# Editing a minibinder against a DUF7718 domain-containing protein

The target is a bacterial DUF7718 domain-containing protein, or possibly one domain of it.

Target sequence: MRKKKRKQKSRVNSDKRLTQYNLSTNNRITYVYEHLPNKNTTEIICVSLDIKIIDDWVTIIYYDSHHSGILHRHTRIAYNDDADIVDYDRVKRKGTWNKLLHWAIEDIKNNYLWYKRKFLRLNKPLLKDIEVEEY

Starting minibinder: MTLEEMIIKYGKKVSENGNLSGLVPLSDDELLELAKELVKALKSGKYSKKQREQFEDLLVVIADFLFGVDYSLFGNFDEPFNRAVEVVEAQ

A model of the two together, with the target as the first chain:
């Protein structure tokens, strides 16, 4: 009885790119995406909003790619827990990954105060004695 | 701008673009007034199906911000919308 040899394909490494900058003193955006030069395409790994609480940067919103071509947004629920909600958006966003990356970046740049206020409101009992600067 | 004009404008922006920029400067009281106008508009039968969908989207955003109706357990829109109407009507 002949044993079949298993072939293990090597994984192709992609070029990951990271950009991070402050939207204001205590609020920052980070985006990580993959440039696939063999396919000349971009894939979104993460676009996130971080807010500063005490000495830590806390991610409260992030986008990631979905292999089916749908961008999803994750919203952090609790300050002391990594659990999140995946937002089910009734308006599907379509386009190249470059256009979706731009859209996600603009969403955070334009809307981060709304997202931050919502997070702080939901977590007020945990944060009641902690001063969190708005900007 | 009237409350009716605001819900039409912001409903379109939220539903089409996810654009919350017009809501950021509004106080909790102003947001609640918009939420009440949205519930009234949705009950009126006056608006197109597309406008009603836009109003539903905006209502969930505002009610979730004020009262937390969409933050934890549901993967679908219908449950957050029903909760949003309930909490706003209780105000």
């Amino acid at each position: 009885m002949r044993k079949k040899k298993r072939k293990q394909k090597s994984r192709v490494n992609s070029d990951k790119r990271l950009t991070q900058y402050n939207l204001s003193t205590n609020n920052r955006i980070t985006y990580v995406y993959e440039h696939l030069p063999n396919k000349n395409t971009t894939e979104i790994i993460c676009v996130s909003l971080d807010i500063k609480i005490i000495d830590d940067w806390v991610t409260i919103i992030y986008y990631d790619s979905h292999h089916s071509g749908i961008l999803h947004r994750h919203t952090r629920i609790a300050y002391n827990d990594d659990a999140d909600i995946v937002d089910y958006d009734r308006v599907k966003r379509k386009g190249t990954w470059n256009k979706l990356l731009h859209w996600a970046i603009e969403d955070i740049k334009n809307n981060y105060l709304w997202y931050k206020r919502k997070f702080l409101r939901l977590n007020k009992p945990l944060l009641k004695d902690i001063e969190v600067e708005e900007y | 701008m009237t409350l009716e004009e605001m819900i039409i404008k912001y409903g379109k922006k939220v539903s089409e673009n996810g654009n919350l920029s017009g809501l950021v400067p509004l106080s909790d009281d102003e947001l609640l007034e918009l939420a009440k106008e949205l519930v009234k508009a949705l009950k009126s039968g006056k608006y197109s199906k597309k406008q009603r969908e836009q109003f539903e989207d905006l209502l969930v955003v505002i009610a979730d911000f004020l009262f937390g109706v969409d933050y934890s357990l549901f993967g679908n829109f219908d449950e957050p919308f029903n909760r949003a109407v309930e909490v706003v009507e209780a105000q």

All structures and effects described here came from computational prediction, and none was confirmed by experiment.

## Contacts with the target's Arg90 and Trp114

Trial 1 made the edit E56D in helix 3, which is expected to leave affinity about where it was. In the template, meaning the best design so far, Glu56 formed a salt bridge with the target's Arg90. The shorter aspartate kept no steady contact. The binder's Asp57 also paired with Arg90, which may have made this bridge dispensable. The starting design remained the template.

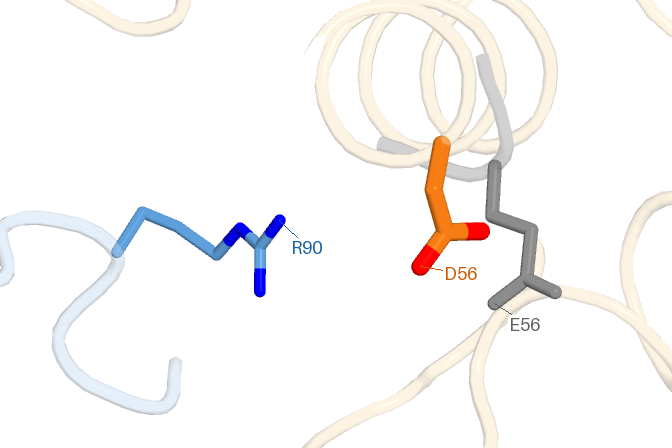
E56D beside the target's Arg90, with the old side chain in gray, the new one in orange and target residues in blue. Only one of the repeated predictions is pictured each time, with dashes for its possible hydrogen bonds; the discussion ignores those that don't recur across predictions.

Trial 2, L31F in helix 2, is expected to reduce affinity sharply. Leu31 had rested against the target's Trp114, and with phenylalanine there the complex could not be modelled reliably. The larger, more rigid ring may not have fitted the space that leucine filled.

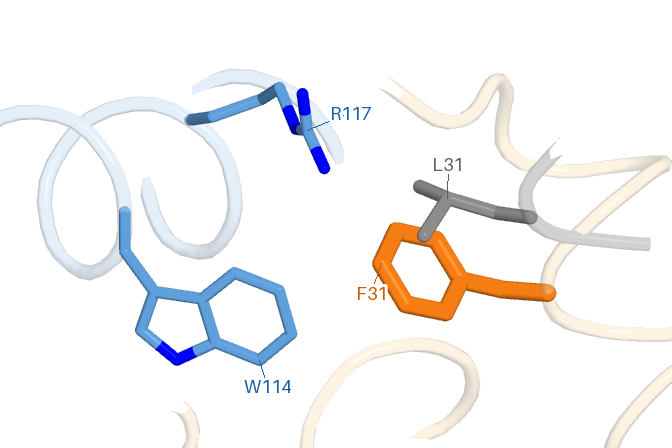
L31F with the target's Trp114 and Arg117.

In trial 3, V24W is expected to reduce affinity greatly. Val24, in the loop between helices 1 and 2, lay against the target's Leu113 and Trp114 and hydrogen-bonded to Arg117 through its backbone. Tryptophan kept these contacts, but the binder shifted, and its Asp57 gained a salt bridge with the target's Lys92. The extra bulk probably forced a poorer overall fit.

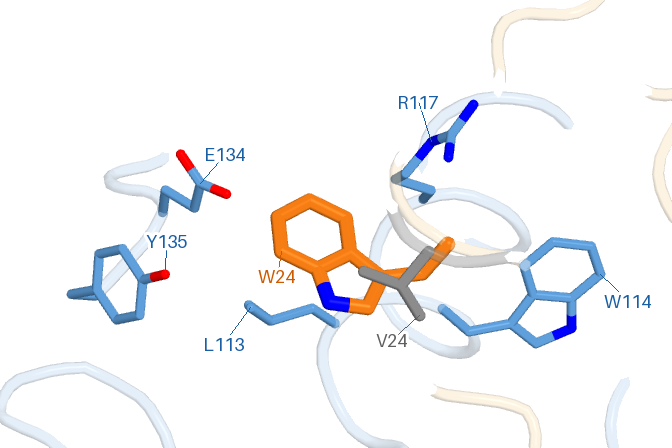
V24W with the target's Leu113, Trp114, Arg117, Glu134 and Tyr135.

## Helix 1, the following loop and helix 3

Trial 4 combined N17D and L23R, and a large reduction in affinity is expected. Asn17, in helix 1, had only grazed the target's Trp103, while Leu23 in the loop sat against Trp114. The variant had no dependable binding arrangement. Putting a charge into a hydrophobic contact is a plausible cause, though the two edits were not separated.

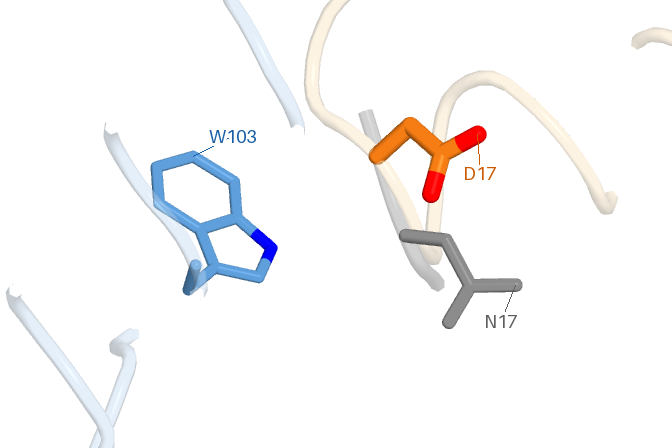
N17D near the target's Trp103, with the variant laid onto the earlier design's pose.

Trial 5 paired D57E with F65Y, both in helix 3. Together they are expected to reduce affinity severely. Asp57 had formed a salt bridge with the target's Arg90. Phe65 had nestled among the target's Trp114, Arg117, Lys118 and Arg121, with a backbone hydrogen bond to Arg121. Both edits were chemically mild, and the uncertain model of the complex offered no explanation.

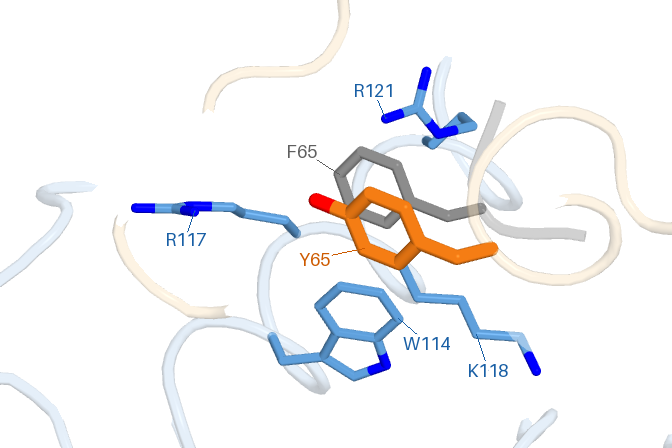
F65Y among the target's Trp114, Arg117, Lys118 and Arg121.

Trial 6, S15W in helix 1, is expected to make no real difference to affinity. Neither serine nor tryptophan held a steady contact with the target, so the added hydrophobic surface apparently went unused. The edit was not kept.

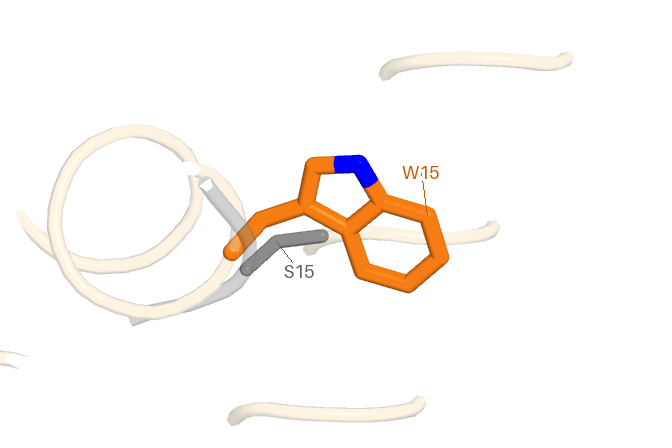
S15W, with the old binder laid onto the new pose and no target residue close enough to draw.

For trial 7, D57E with V61T in helix 3, expected affinity was essentially unchanged. Glu57 lost the aspartate's salt bridge to the target's Arg90, while Thr61, similar in shape to valine, still leaned on Trp114. D57E was thus tolerated in this pairing and is unlikely to explain trial 5 alone. The template stayed the same.

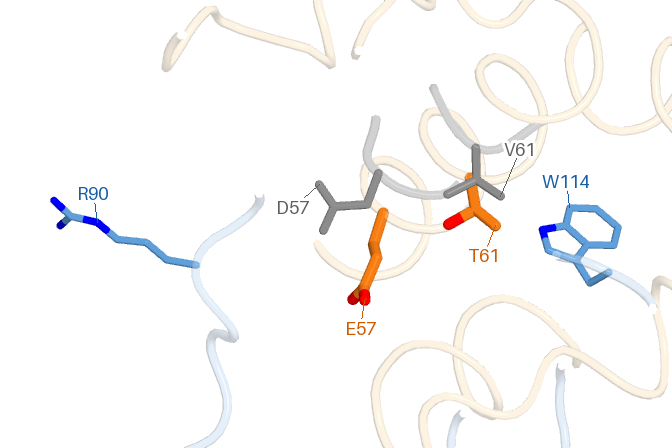
V61T and D57E with the target's Arg90 and Trp114.

Trial 8 introduced L23E, which is expected to reduce affinity. Glutamate gave up leucine's contact with the target's Trp114, and the binder moved. Its Gly22 gained a backbone hydrogen bond to the target's Asn111, but Gly18 lost one, Leu20 stopped packing against Asn111, and Val24 left the target's Leu113. With trial 4, this suggested that charge at position 23 unsettles the loop.

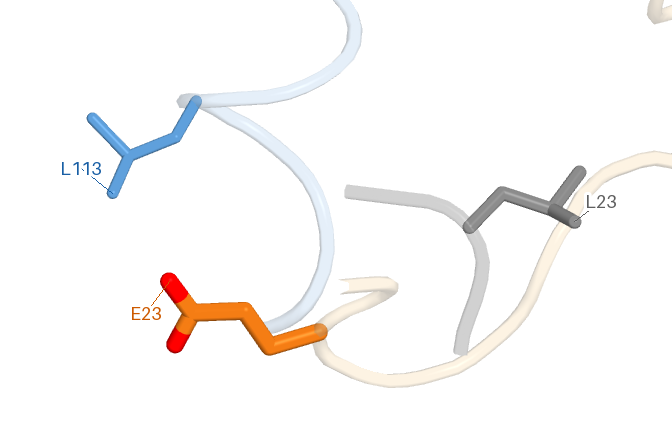
L23E near the target's Leu113, with the old binder laid onto the new pose.

Trial 9 joined F65K to G75Y, a pair expected to reduce affinity substantially. Gly75, in the loop before helix 4, had only brushed the target's Tyr88, and the variant could not be placed with confidence. Lysine removed a ring from beside the target's Trp114 and brought positive charge toward Arg117, Lys118 and Arg121. That seemed unfavorable, but replacing the flexible glycine could also have mattered.

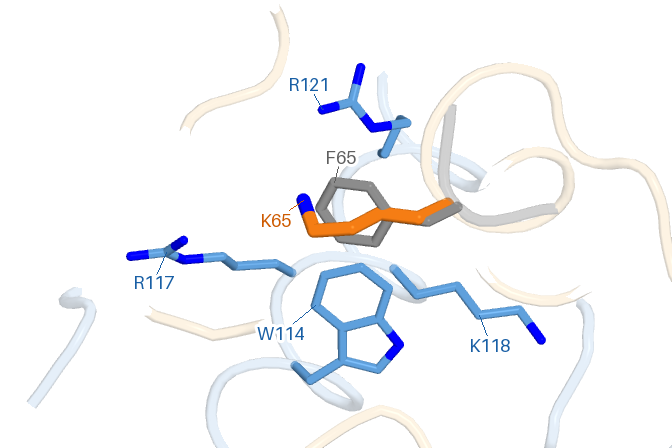
F65K with the target's Trp114, Arg117, Lys118 and Arg121, the variant laid onto the earlier design's pose.

## Along the target's helix from Asp107 to Arg121

Trial 10, the loop edit L20K, is expected to enhance affinity. Leu20 had lain against the target's Asn111, Trp114 and Tyr115, with a backbone hydrogen bond to Asn111. Lysine kept that bond and the packing with Asn111 and Trp114, while adding a salt bridge to Asp107 and a hydrogen bond to Tyr115. Its hydrocarbon stem apparently stood in for leucine, and the new polar contacts seemed to outweigh a close approach to the target's positive Arg73. This design became the template.

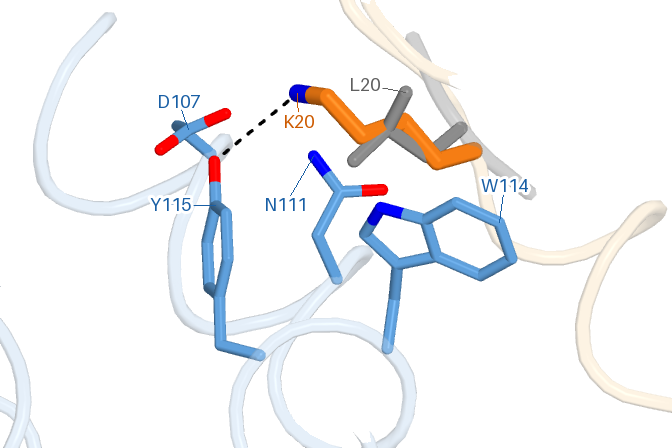
L20K with the target's Asp107, Asn111, Trp114 and Tyr115.

Trial 11 made F65Y and F74R together, and enhanced affinity is expected. Tyr65 preserved the ring's packing with the target's Trp114, Arg117, Lys118 and Arg121 and added a hydrogen bond to Arg117. The backbones of Tyr65 and Leu66 also gained hydrogen bonds to Arg121. Loop position 74 had no steady target contact before or after.

The contacts pointed to tyrosine, although it was not isolated and had fared differently in trial 5, with another partner edit and template. Both edits were carried forward.

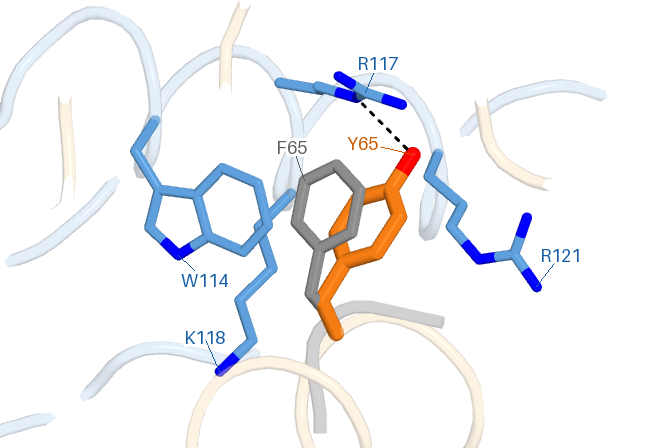
F65Y surrounded by the target's Trp114, Arg117, Lys118 and Arg121.

In trial 12, L23F and S27T are expected to reduce affinity by a wide margin. Leu23 had contacted the target's Trp114 and, in this template, bonded to Arg117 through its backbone. Ser27, later in the loop, had just skimmed Arg117. No trustworthy complex emerged. Position 23 may need leucine's shape as well as its hydrophobicity, though threonine could share the blame.

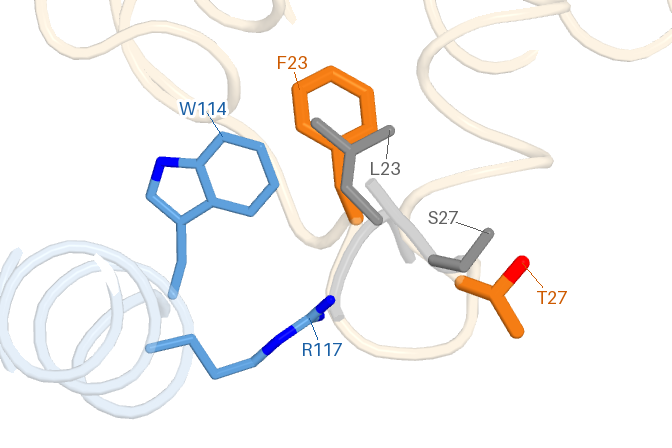
L23F and S27T with the target's Trp114 and Arg117.

Trial 13 combined P25S with the reversal Y65F, and is expected to reduce affinity. Phenylalanine kept the packing and the backbone bond to the target's Arg121 but lost the hydrogen bond to Arg117. In the loop, Pro25 had made no steady contact, and serine only grazed Arg117. The result fitted a useful role for the tyrosine hydroxyl, but losing proline might also have loosened the loop.

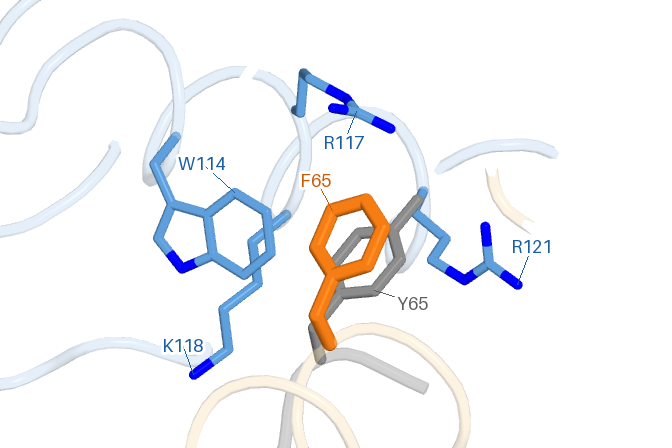
Y65F with the target's Trp114, Arg117, Lys118 and Arg121.

## The loop beside the target's Asn110 and Asn111

Reduced affinity is expected from S21F, the edit in trial 14. Serine and phenylalanine both made only glancing contact with the target's Asn110 and Asn111. The ring found no new packing, and the contacts did not account for the decline.

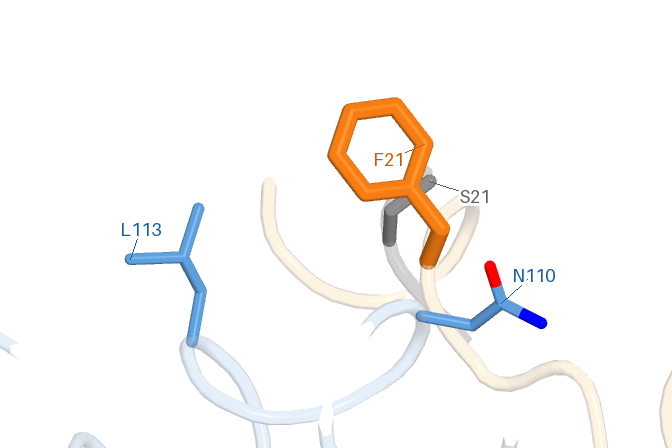
S21F near the target's Asn110 and Leu113.

Trial 15, G18Y, is expected to reduce affinity steeply. Gly18 had hydrogen-bonded through its backbone to the target's Asn111. Tyrosine instead lay against the target's Arg90 in a repositioned complex. The binder's Lys20 lost its salt bridge to Asp107, while Leu26 and Asp28 lost a backbone hydrogen bond and a salt bridge, respectively, to the target's Arg117. Glycine's small size or backbone freedom probably allowed the loop to seat closely.

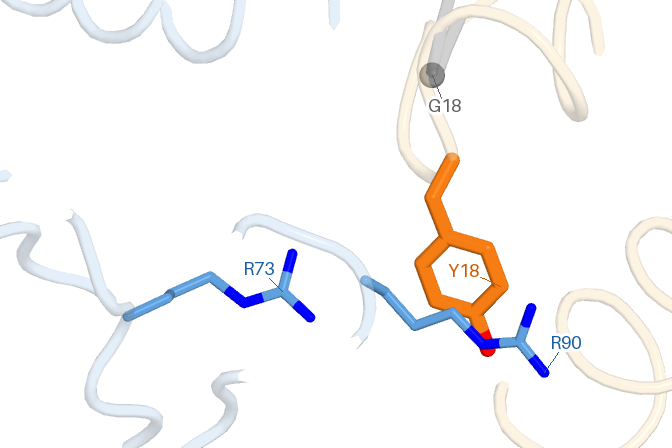
G18Y with the target's Arg73 and Arg90, the old binder laid onto the new pose.

Trial 16 tested N19D, which is expected to have little effect on affinity. Asn19 had lightly touched the target's Asn110 and Asn111, and aspartate brushed only Asn111. A similarly sized side chain seemed acceptable at this marginal contact, even with a charge. The template kept asparagine.

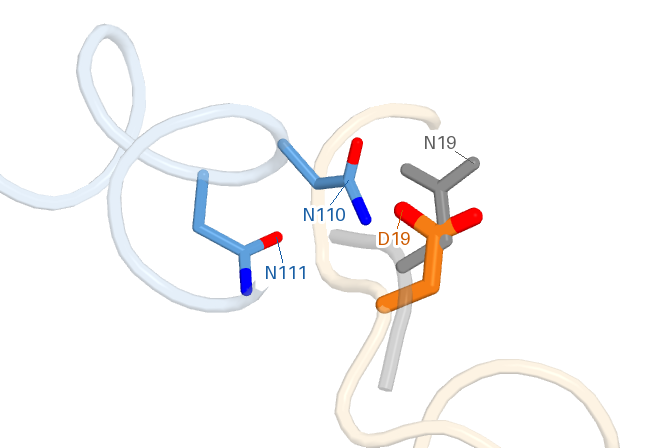
N19D beside the target's Asn110 and Asn111.

## Helix 4 and the flanks of the interface

Trial 17 placed P80K in helix 4, an edit expected to enhance affinity. Proline had made no steady target contact, whereas lysine formed a salt bridge with the target's Asp87 and a hydrogen bond to the backbone of Tyr88. The binder's Glu53 gained packing and a backbone hydrogen bond with the target's Arg90. The binder's Asp70 also came near Asp87, a repulsion that the lysine may have helped offset. P80K joined the template.

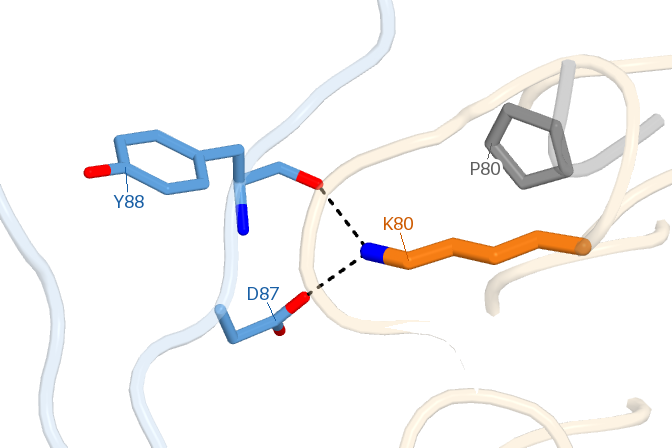
P80K with the target's Asp87 and Tyr88.

Trial 18, S27W with L66W, is expected to reduce affinity markedly. Ser27 had been in faint contact with the target's Arg117, and Leu66 in helix 3 had made a backbone hydrogen bond to Arg121. The predicted placement became unreliable. Either tryptophan might have crowded the interface or disturbed the binder's fold.

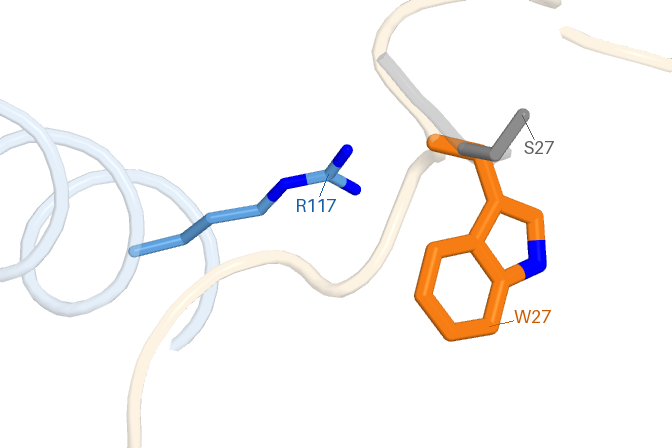
S27W near the target's Arg117, with the variant laid onto the earlier design's pose.

In trial 19, the edit Y71Q is expected to reduce affinity. Tyr71, in the loop after helix 3, had covered the target's Ile77, Ile85 and Leu122. Glutamine still met Ile85 and Leu122 but no longer reached Ile77. The smaller, more polar side chain was probably a poorer match for this hydrophobic patch.

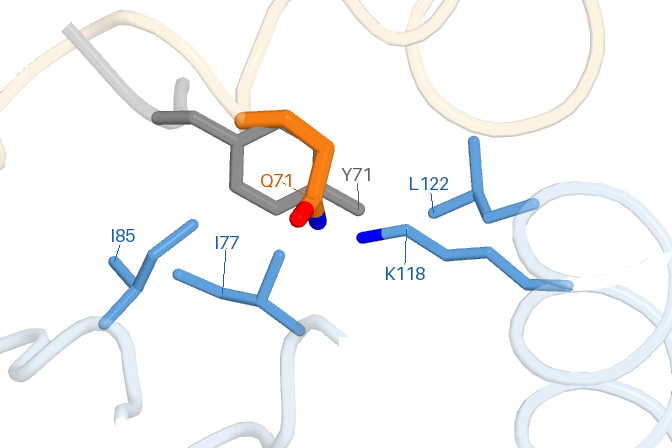
Y71Q with the target's Ile77, Ile85, Lys118 and Leu122.

## What the target favors

The best design came from trial 17 and carried L20K, F65Y, F74R and P80K. Its interface was confidently modelled, and it is expected to have much higher affinity than the starting design.

Final minibinder: MTLEEMIIKYGKKVSENGNKSGLVPLSDDELLELAKELVKALKSGKYSKKQREQFEDLLVVIADYLFGVDYSLRGNFDEKFNRAVEVVEAQ

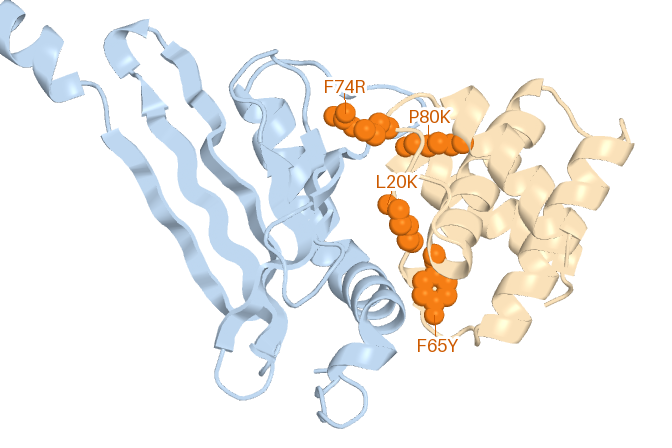
The final complex, with the target in pale blue, the binder in pale orange and side chains that differ from the start as orange spheres.

The predictions favor closely fitted packing around the target's Trp114, supplied by the binder's Leu23, Val24, Leu31, Val61 and Tyr65. Aliphatic side chains of the original size suited positions 23, 24 and 31, while threonine was tolerated at 61. An aromatic ring suited position 65, where tyrosine also bonded to the target's Arg117, though that benefit was never isolated. The binder's Tyr71 covered a separate hydrophobic patch, and Gly18 held the loop against the target's Asn111.

Around this core, the predictions favor lysine at binder positions 20 and 80. Lys80 paired with the target's Asp87. Lys20 kept its bonds to the target's Asn111 and Tyr115, although its Asp107 salt bridge was absent from the final model. The binder's acidic Asp28, Asp64 and Asp70 complemented the target's Arg117, Lys118 and Arg121, while the bridges from Glu56 and Asp57 to the target's Arg90 each appeared dispensable.

The predictions argue against bulky rings at binder positions 18, 21, 24 and 31, charge at 23, and glutamine at 71. They also cast doubt on phenylalanine at 23, lysine at 65 and tryptophan at 27 or 66, which were tried only in pairs.